# A nanobody against Clostridium holo-[acyl-carrier-protein] synthase

The surface this nanobody covers is largely helical, with a patch of aromatic and aliphatic side chains beside a stretch offering backbone groups and acidic residues. It belongs to holo-[acyl-carrier-protein] synthase from Clostridium. All structures and binding outcomes here are computed, not measured.

Target: MIEGIGLKVFEITEFNKIININKEKFINDIFTSEERKYCEKRNNGSLAVRFAAKIAWMKATGEPDIFNFLDIEIVNDELGKPNIILYGEALLFFNKMKLHESILSLSHSKNIATAFVLLQK

Starting nanobody: QVQLQESGGGLVQAGGSLRLSCAASGNIENFNTVGWYRQAPGKERELVASIRKYFEPRYADSVKGRFTISRDNAKNTVYLQMNSLKPEDTAVYYCAARLPTPRRGPVVSPDENYYWGQGTQVTVSS

The two are predicted to dock like this:
Amino acid sequence: MIEGIGLKVFEITEFNKIININKEKFINDIFTSEERKYCEKRNNGSLAVRFAAKIAWMKATGEPDIFNFLDIEIVNDELGKPNIILYGEALLFFNKMKLHESILSLSHSKNIATAFVLLQK
Amino acid sequence: QVQLQESGGGLVQAGGSLRLSCAASGNIENFNTVGWYRQAPGKERELVASIRKYFEPRYADSVKGRFTISRDNAKNTVYLQMNSLKPEDTAVYYCAARLPTPRRGPVVSPDENYYWGQGTQVTVSS
């Protein structure tokens, strides 16, 4: 049963403007050390799509105001498939709402990063 | 430690306008979300408007198009511009802010990261 859906689309130029305001603070506030490590040898598209994924997850809950970006972590499995790991208040919400799965789809091109999240009971 | 102080409430005629201010005693950019809530007599406290960095502002359906939330980081202040006021808008209005929860293994209680102002009364007469 679908409980919620969230979609976030970023223009990469828009993401680059956001990150360039204060790069170190933005990176530390939004991305876990593991996410930064994964994206270290990749372009900004990998960061942008993870940022979009966290926003999409928050939108899917209907409660975007309460979650910390660092409590929503995007990790890739051995085959490169991205998955969501939850911590803190995000994990509490997920369990309180008796959600079963966060389904994630990510895509990016040179110009656009897209994230879609589906929350399933 | 962090204090929020509301101002700008009062008595106003229906159709009028008020601007509420919420001054913070710290750097307002350190908060995840800042918002306005209201509580009318005999009712539950409800979200009126909230602003979160990287998201569009959110509004209760009852105030959309009439109220505007904004943030001035230089003044550490969040504003609520209330236009076309109705008697139904009569309530105590509270400013609330949420600090980022530090990441850790055990979950931190959500109530420990919320800060509330003392409230300011808005009364709209017909």

Numbering runs sequentially along each chain, without an antibody scheme. Mutations are always in the binder, and each variant is built from and compared with the incumbent, the best design so far.

## CDR2 and its surroundings

Problem: Does Y54R/P110D improve predicted binding?

Solution: No, it makes it far worse, and no reliable complex emerges. Binder Y54 lies against target I18, F26, F51 and F69, a greasy patch likely to disfavor arginine. P110 only grazes target E89, which aspartate might repel. Either mutation could be responsible.

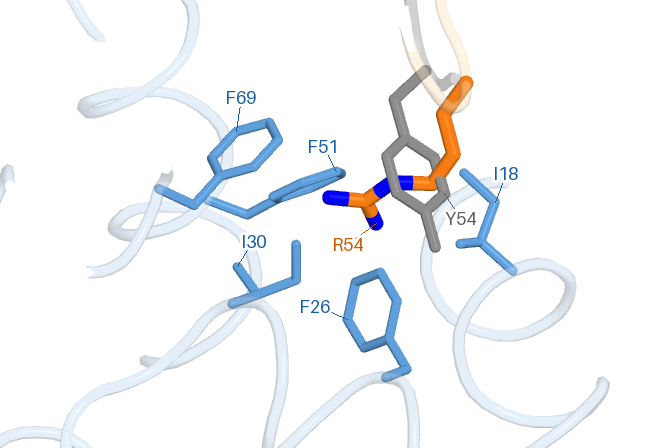
Y54R laid onto the earlier pose near target I18, F26, F51 and F69, with the old side chain gray, the new orange and the target blue. In every panel, a dashed line is a polar contact in that particular model; the text counts only contacts that most of the models share.

Problem: Does S50M/R52H make the modelled association less stable?

Solution: Yes, much less, leaving the pose uncertain. Binder S50 hydrogen-bonds to target D65, while R52 reaches the target backbone at P64 and F67. Methionine lacks the hydroxyl, and histidine may be too short.

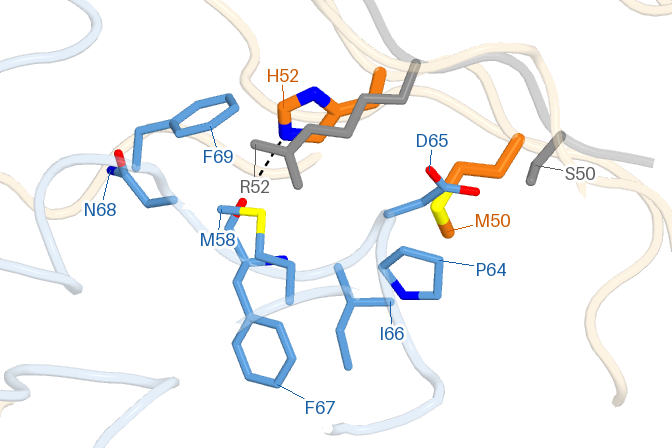
S50M/R52H beside target P64, D65 and F67.

Problem: Is the nanobody a worse predicted binder after R52K?

Solution: No, it binds better in the model and becomes the incumbent. Lysine keeps the packing on target M58 and the bond to F67's backbone, loses D65, and touches P64 without bonding to it. The slimmer cation may fit better, though the contacts give no clear reason.

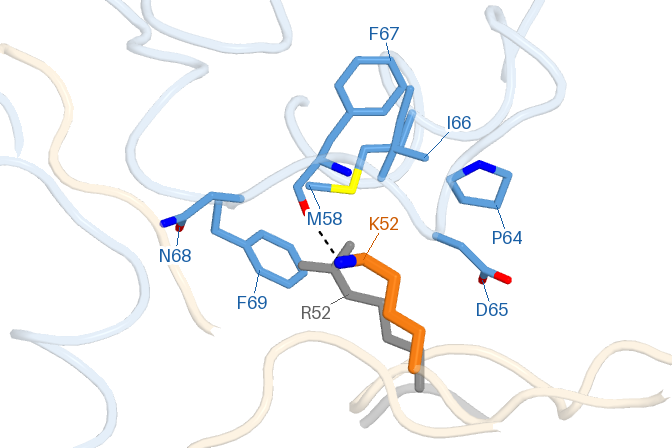
R52K beside target M58, P64, D65 and F67.

Problem: Does T33I/Y54A strengthen the predicted hold on the target?

Solution: No, it weakens sharply, with no credible pose. In CDR1, T33 hydrogen-bonds to target D65's backbone, which an isoleucine side chain cannot do. Alanine meanwhile removes the ring filling the hydrophobic patch, so both mutations are suspect.

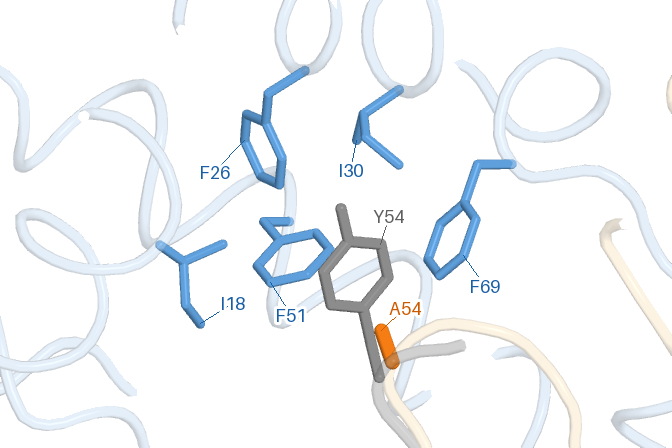
Y54A laid onto the earlier pose near target I18, F26, I30, F51 and F69.

Problem: Tighter or looser predicted binding after Y54R/F55W?

Solution: Far looser, and the complex cannot be placed with confidence. Arginine again faces the hydrophobic patch, while tryptophan may crowd target I55, M58 and P64, where the binder's phenylalanine sits.

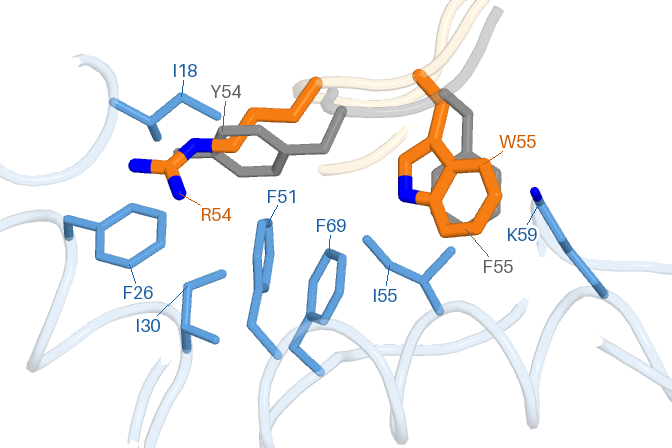
Y54R/F55W laid onto the earlier pose near target F26, F51, I55 and F69.

Problem: Would N32L/F55V/R58I/N113K be a stronger or weaker candidate?

Solution: Weaker, the prediction suggests. Binder L32 trades a bond to target F67's backbone for packing, V55 reaches only target I55, and I58 loses the salt bridge to target D65. Salt bridges from binder K113 to target E89 and binder K53 to target D29 appear, but apparently cannot compensate.

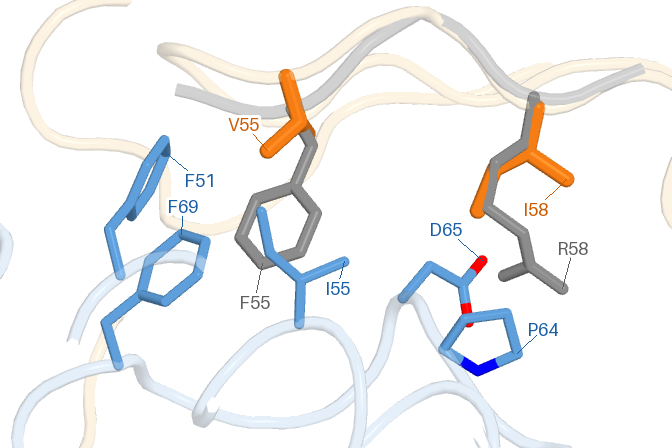
F55V/R58I near target I55, P64 and D65, with the old binder laid onto the new pose.

## CDR3 and the region around target D65

Problem: Does R98S improve predicted binding?

Solution: No, it makes it far worse, with no dependable pose. Binder R98 rests on target I66 and forms a salt bridge with E89. Serine probably lacks the reach for either, and here one mutation accounts for the loss.

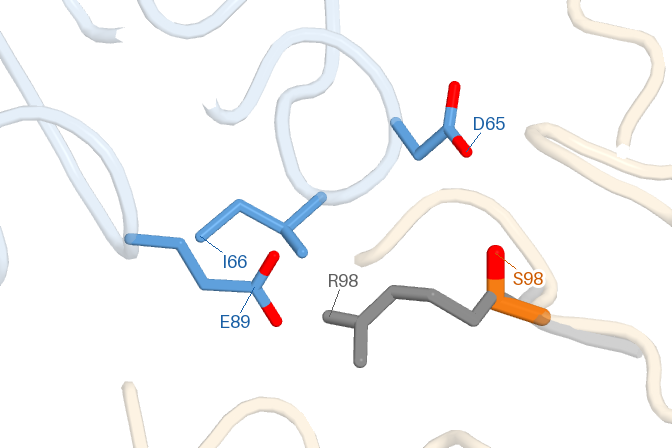
R98S near target D65, I66 and E89.

Problem: Does K53W/R103I make the modelled association less stable?

Solution: Yes, greatly, and no convincing complex forms. Binder K53 only brushes target F69, but R103 pairs with target E73, hydrogen-bonds to Y87 and touches T32. Isoleucine cannot supply those polar links, although the bulky tryptophan may also contribute.

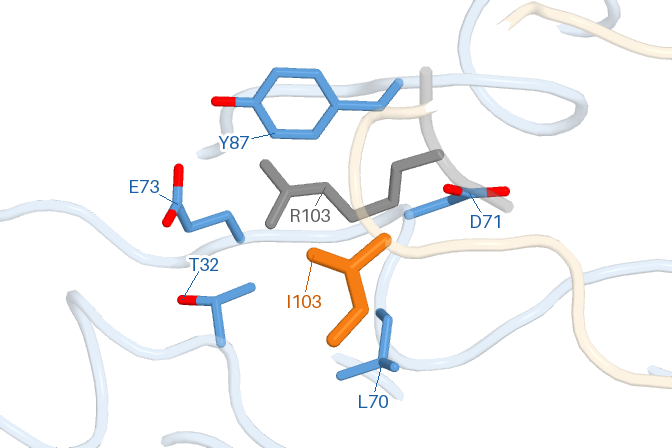
R103I near target T32, E73 and Y87.

Problem: Is the nanobody a worse predicted binder after T33S?

Solution: No, it binds better in the model and takes over as incumbent. Serine keeps both the packing and the backbone bond at target D65. Binder N32 now touches target N68, and binder P110 touches L92, so shedding a methyl perhaps lets the loops settle.

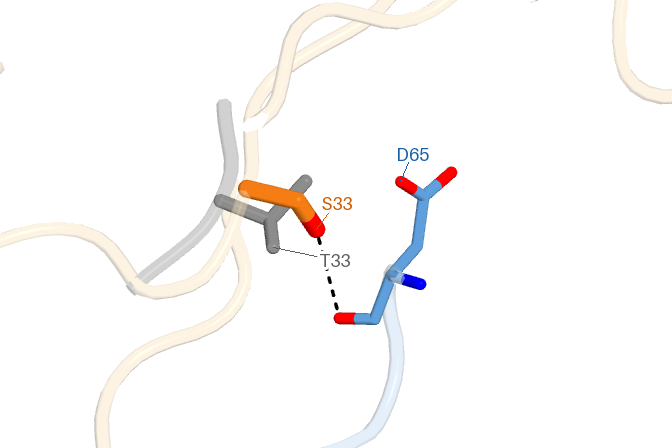
T33S beside target D65.

Problem: Does S33R/R98S strengthen the predicted hold?

Solution: No, it becomes far weaker, without a trustworthy pose. Arginine replaces the small hydroxyl against target D65, and R98S gives up the side chain reaching target I66 and E89. Since R98S was already damaging alone, this says little about S33R.

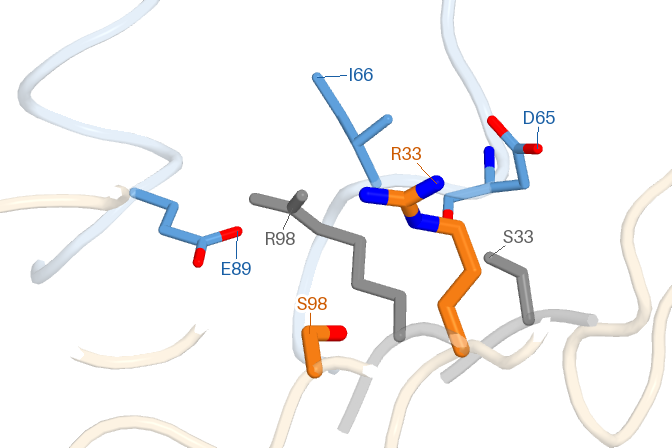
S33R/R98S near target D65, I66 and E89.

Problem: Tighter or looser predicted binding after F55M/R104G/G105V/P106I?

Solution: Tighter, making this the incumbent. Binder M55 keeps target I55 and P64, exchanging M58 and K59 for F69. The three CDR3 positions had no lasting contact; now G104's backbone bonds to target D71, V105 skims G88 and E89, and I106 packs against G88 and L92. The reshaped loop plausibly helps, even as binder R98 loses its salt bridge, but no mutation can be credited alone.

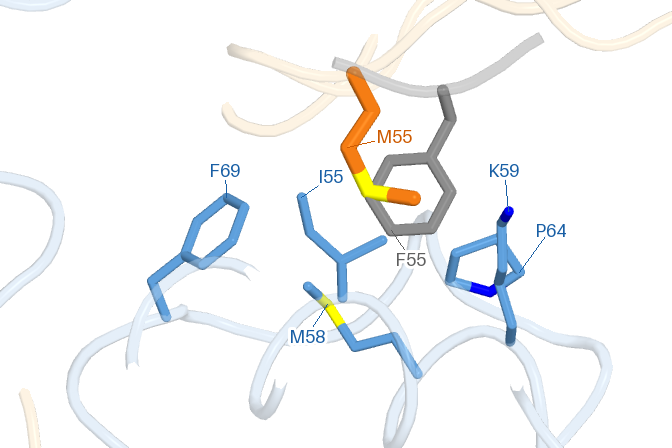
F55M among target I55, M58, K59, P64 and F69.

## The rim of the interface

Problem: Would N30Y be a stronger or weaker candidate?

Solution: Neither; it is predicted to be equivalent, so the incumbent stays. Binder N30 in CDR1 scarcely meets target K25, and tyrosine finds no steady partner.

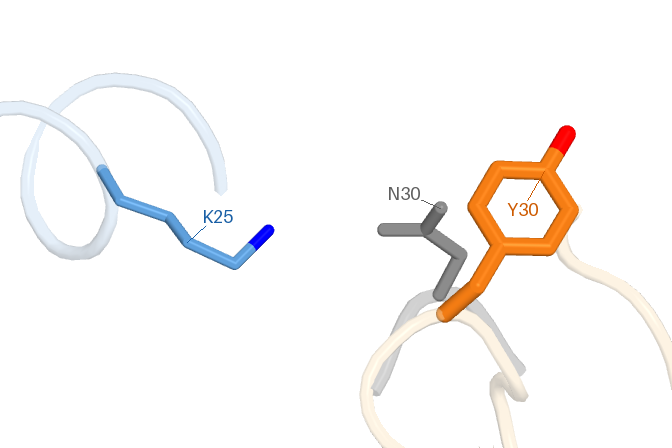
N30Y near target K25.

Problem: Does V34M improve predicted binding?

Solution: No, it makes it worse. Neither side chain has a steady target contact, so the interface offers no explanation. Methionine might disturb the packing beneath CDR1.

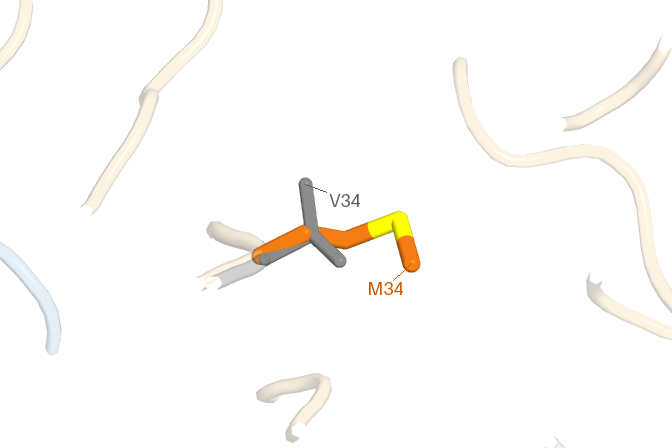
V34M, with no target residue close enough to draw.

Problem: Does K53I/P100M make the modelled association less stable?

Solution: No, it becomes more stable, and both mutations join the incumbent. Binder K53 pairs with target D29 but also sits near the like charge of K25; isoleucine drops both and packs on target F69. Binder M100 reaches target D29, where proline had no stable contact, and binder T101 gains a bond to target N68. Added packing and relieved repulsion may both help.

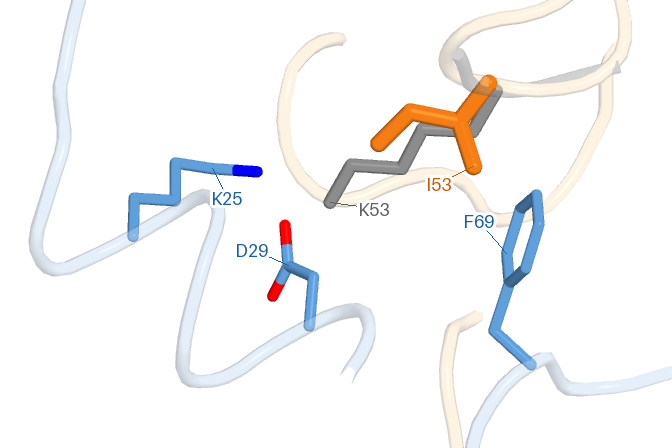
K53I near target K25, D29 and F69.

Problem: Is the nanobody a worse predicted binder after V108T?

Solution: No, about the same, and the incumbent stands. Neither residue at this CDR3 position engages the target steadily, so the hydroxyl presumably has little to offer.

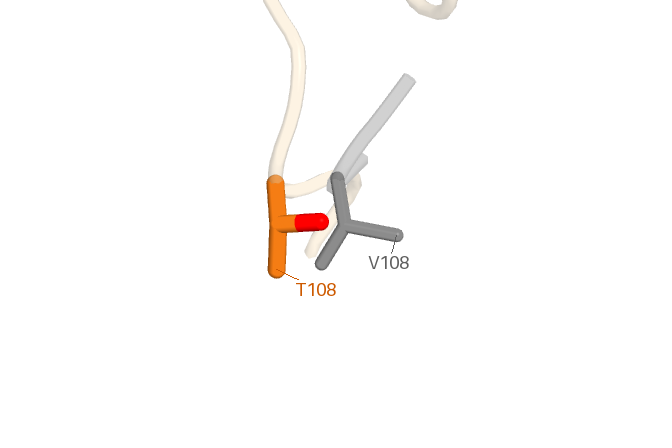
V108T, with no target residue within drawing range.

## The hydrophobic patch and the CDR3 edge

Problem: Does Y54S strengthen the predicted hold?

Solution: No, it becomes far weaker. Binder Y54 packs against target F26, D29, I30 and F51 and hydrogen-bonds to D29. Serine retains only F51, adding a backbone bond to target K8, while binder N32 and K52 each lose a bond to the target backbone. The ring seems to anchor its neighbors too.

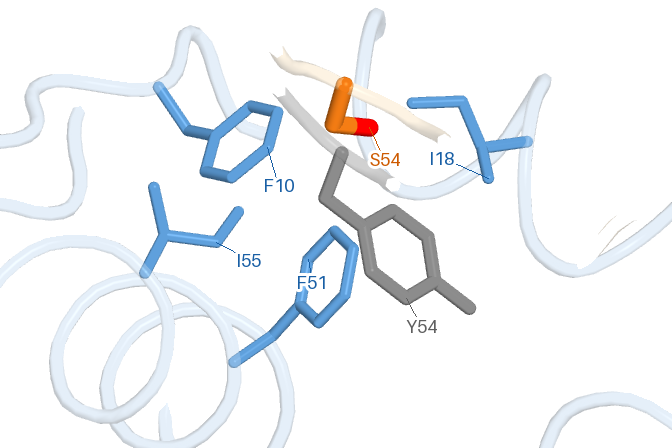
Y54S near target F10, I18, F51 and I55, with the old binder laid onto the new pose.

Problem: Tighter or looser predicted binding after S33G/I53V/Y54W/P102T?

Solution: Much looser. Binder G33 loses target D65, while V53 still touches target F69 and T102, like proline, just grazes N68. W54 spreads onto target I18, I21 and K25 but leaves F51. The missing hydroxyl at 33 or the larger ring could be the cause; broader contact does not guarantee a better fit.

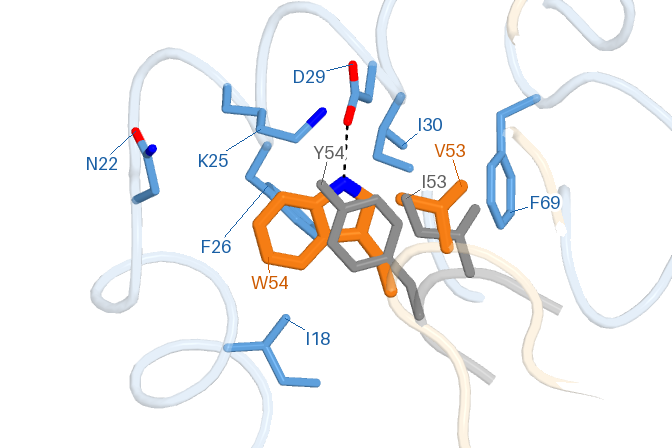
I53V/Y54W near target I18, K25, F26, D29, I30 and F69.

Problem: Would V107K be a stronger or weaker candidate?

Solution: Neither; the prediction is about level, and valine stays. Binder V107 bonds through its backbone to target E89. Lysine makes only glancing contact there, so an opposite charge nearby yields no salt bridge.

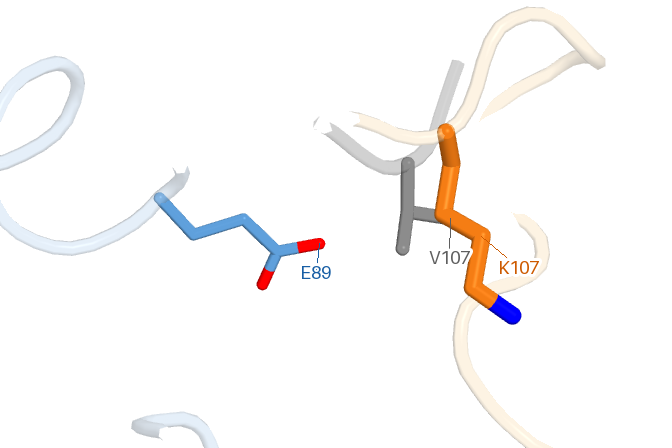
V107K beside target E89.

## What this target wants

The best design carries T33S/R52K/K53I/F55M/P100M/R104G/G105V/P106I. It is predicted to bind far better than the starting nanobody, with a confidently modelled interface.

Final nanobody: QVQLQESGGGLVQAGGSLRLSCAASGNIENFNSVGWYRQAPGKERELVASIKIYMEPRYADSVKGRFTISRDNAKNTVYLQMNSLKPEDTAVYYCAARLMTPRGVIVVSPDENYYWGQGTQVTVSS

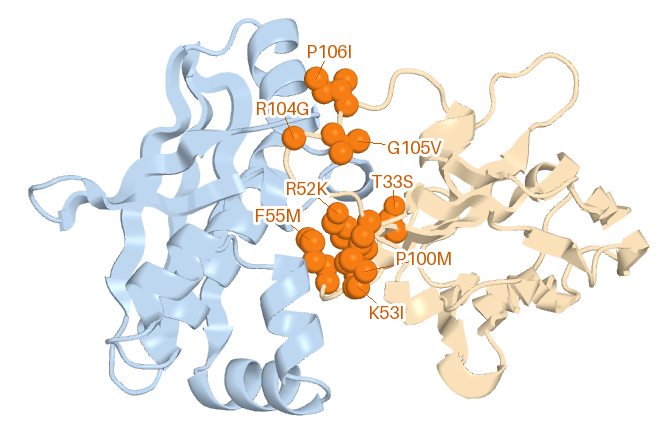
The final complex, with the target pale blue, the binder pale orange and side chains that differ from the start as orange spheres.

The predictions favor tyrosine at binder position 54, covering target F26, I30 and F51 and bonding to D29, flanked by hydrophobic I53 and M55 against target F69. Around target P64 to F67, they favor small hydroxyls at binder 33 and 50, asparagine at 32, lysine at 52 and arginine at 58. In CDR3, they favor arginine at 98 on target I66 and at 103 opposite target E73, with M100 and I106 adding packing, although those two were only tested alongside other mutations.

The clearest changes to avoid are shrinking binder Y54 or R98 and putting methionine at 34. Charge at 54 and removal of the polar groups around target D65 also look unfavorable, on evidence from combined mutations. The substitutions tried at binder 30, 107 and 108 leave predicted binding about where it was.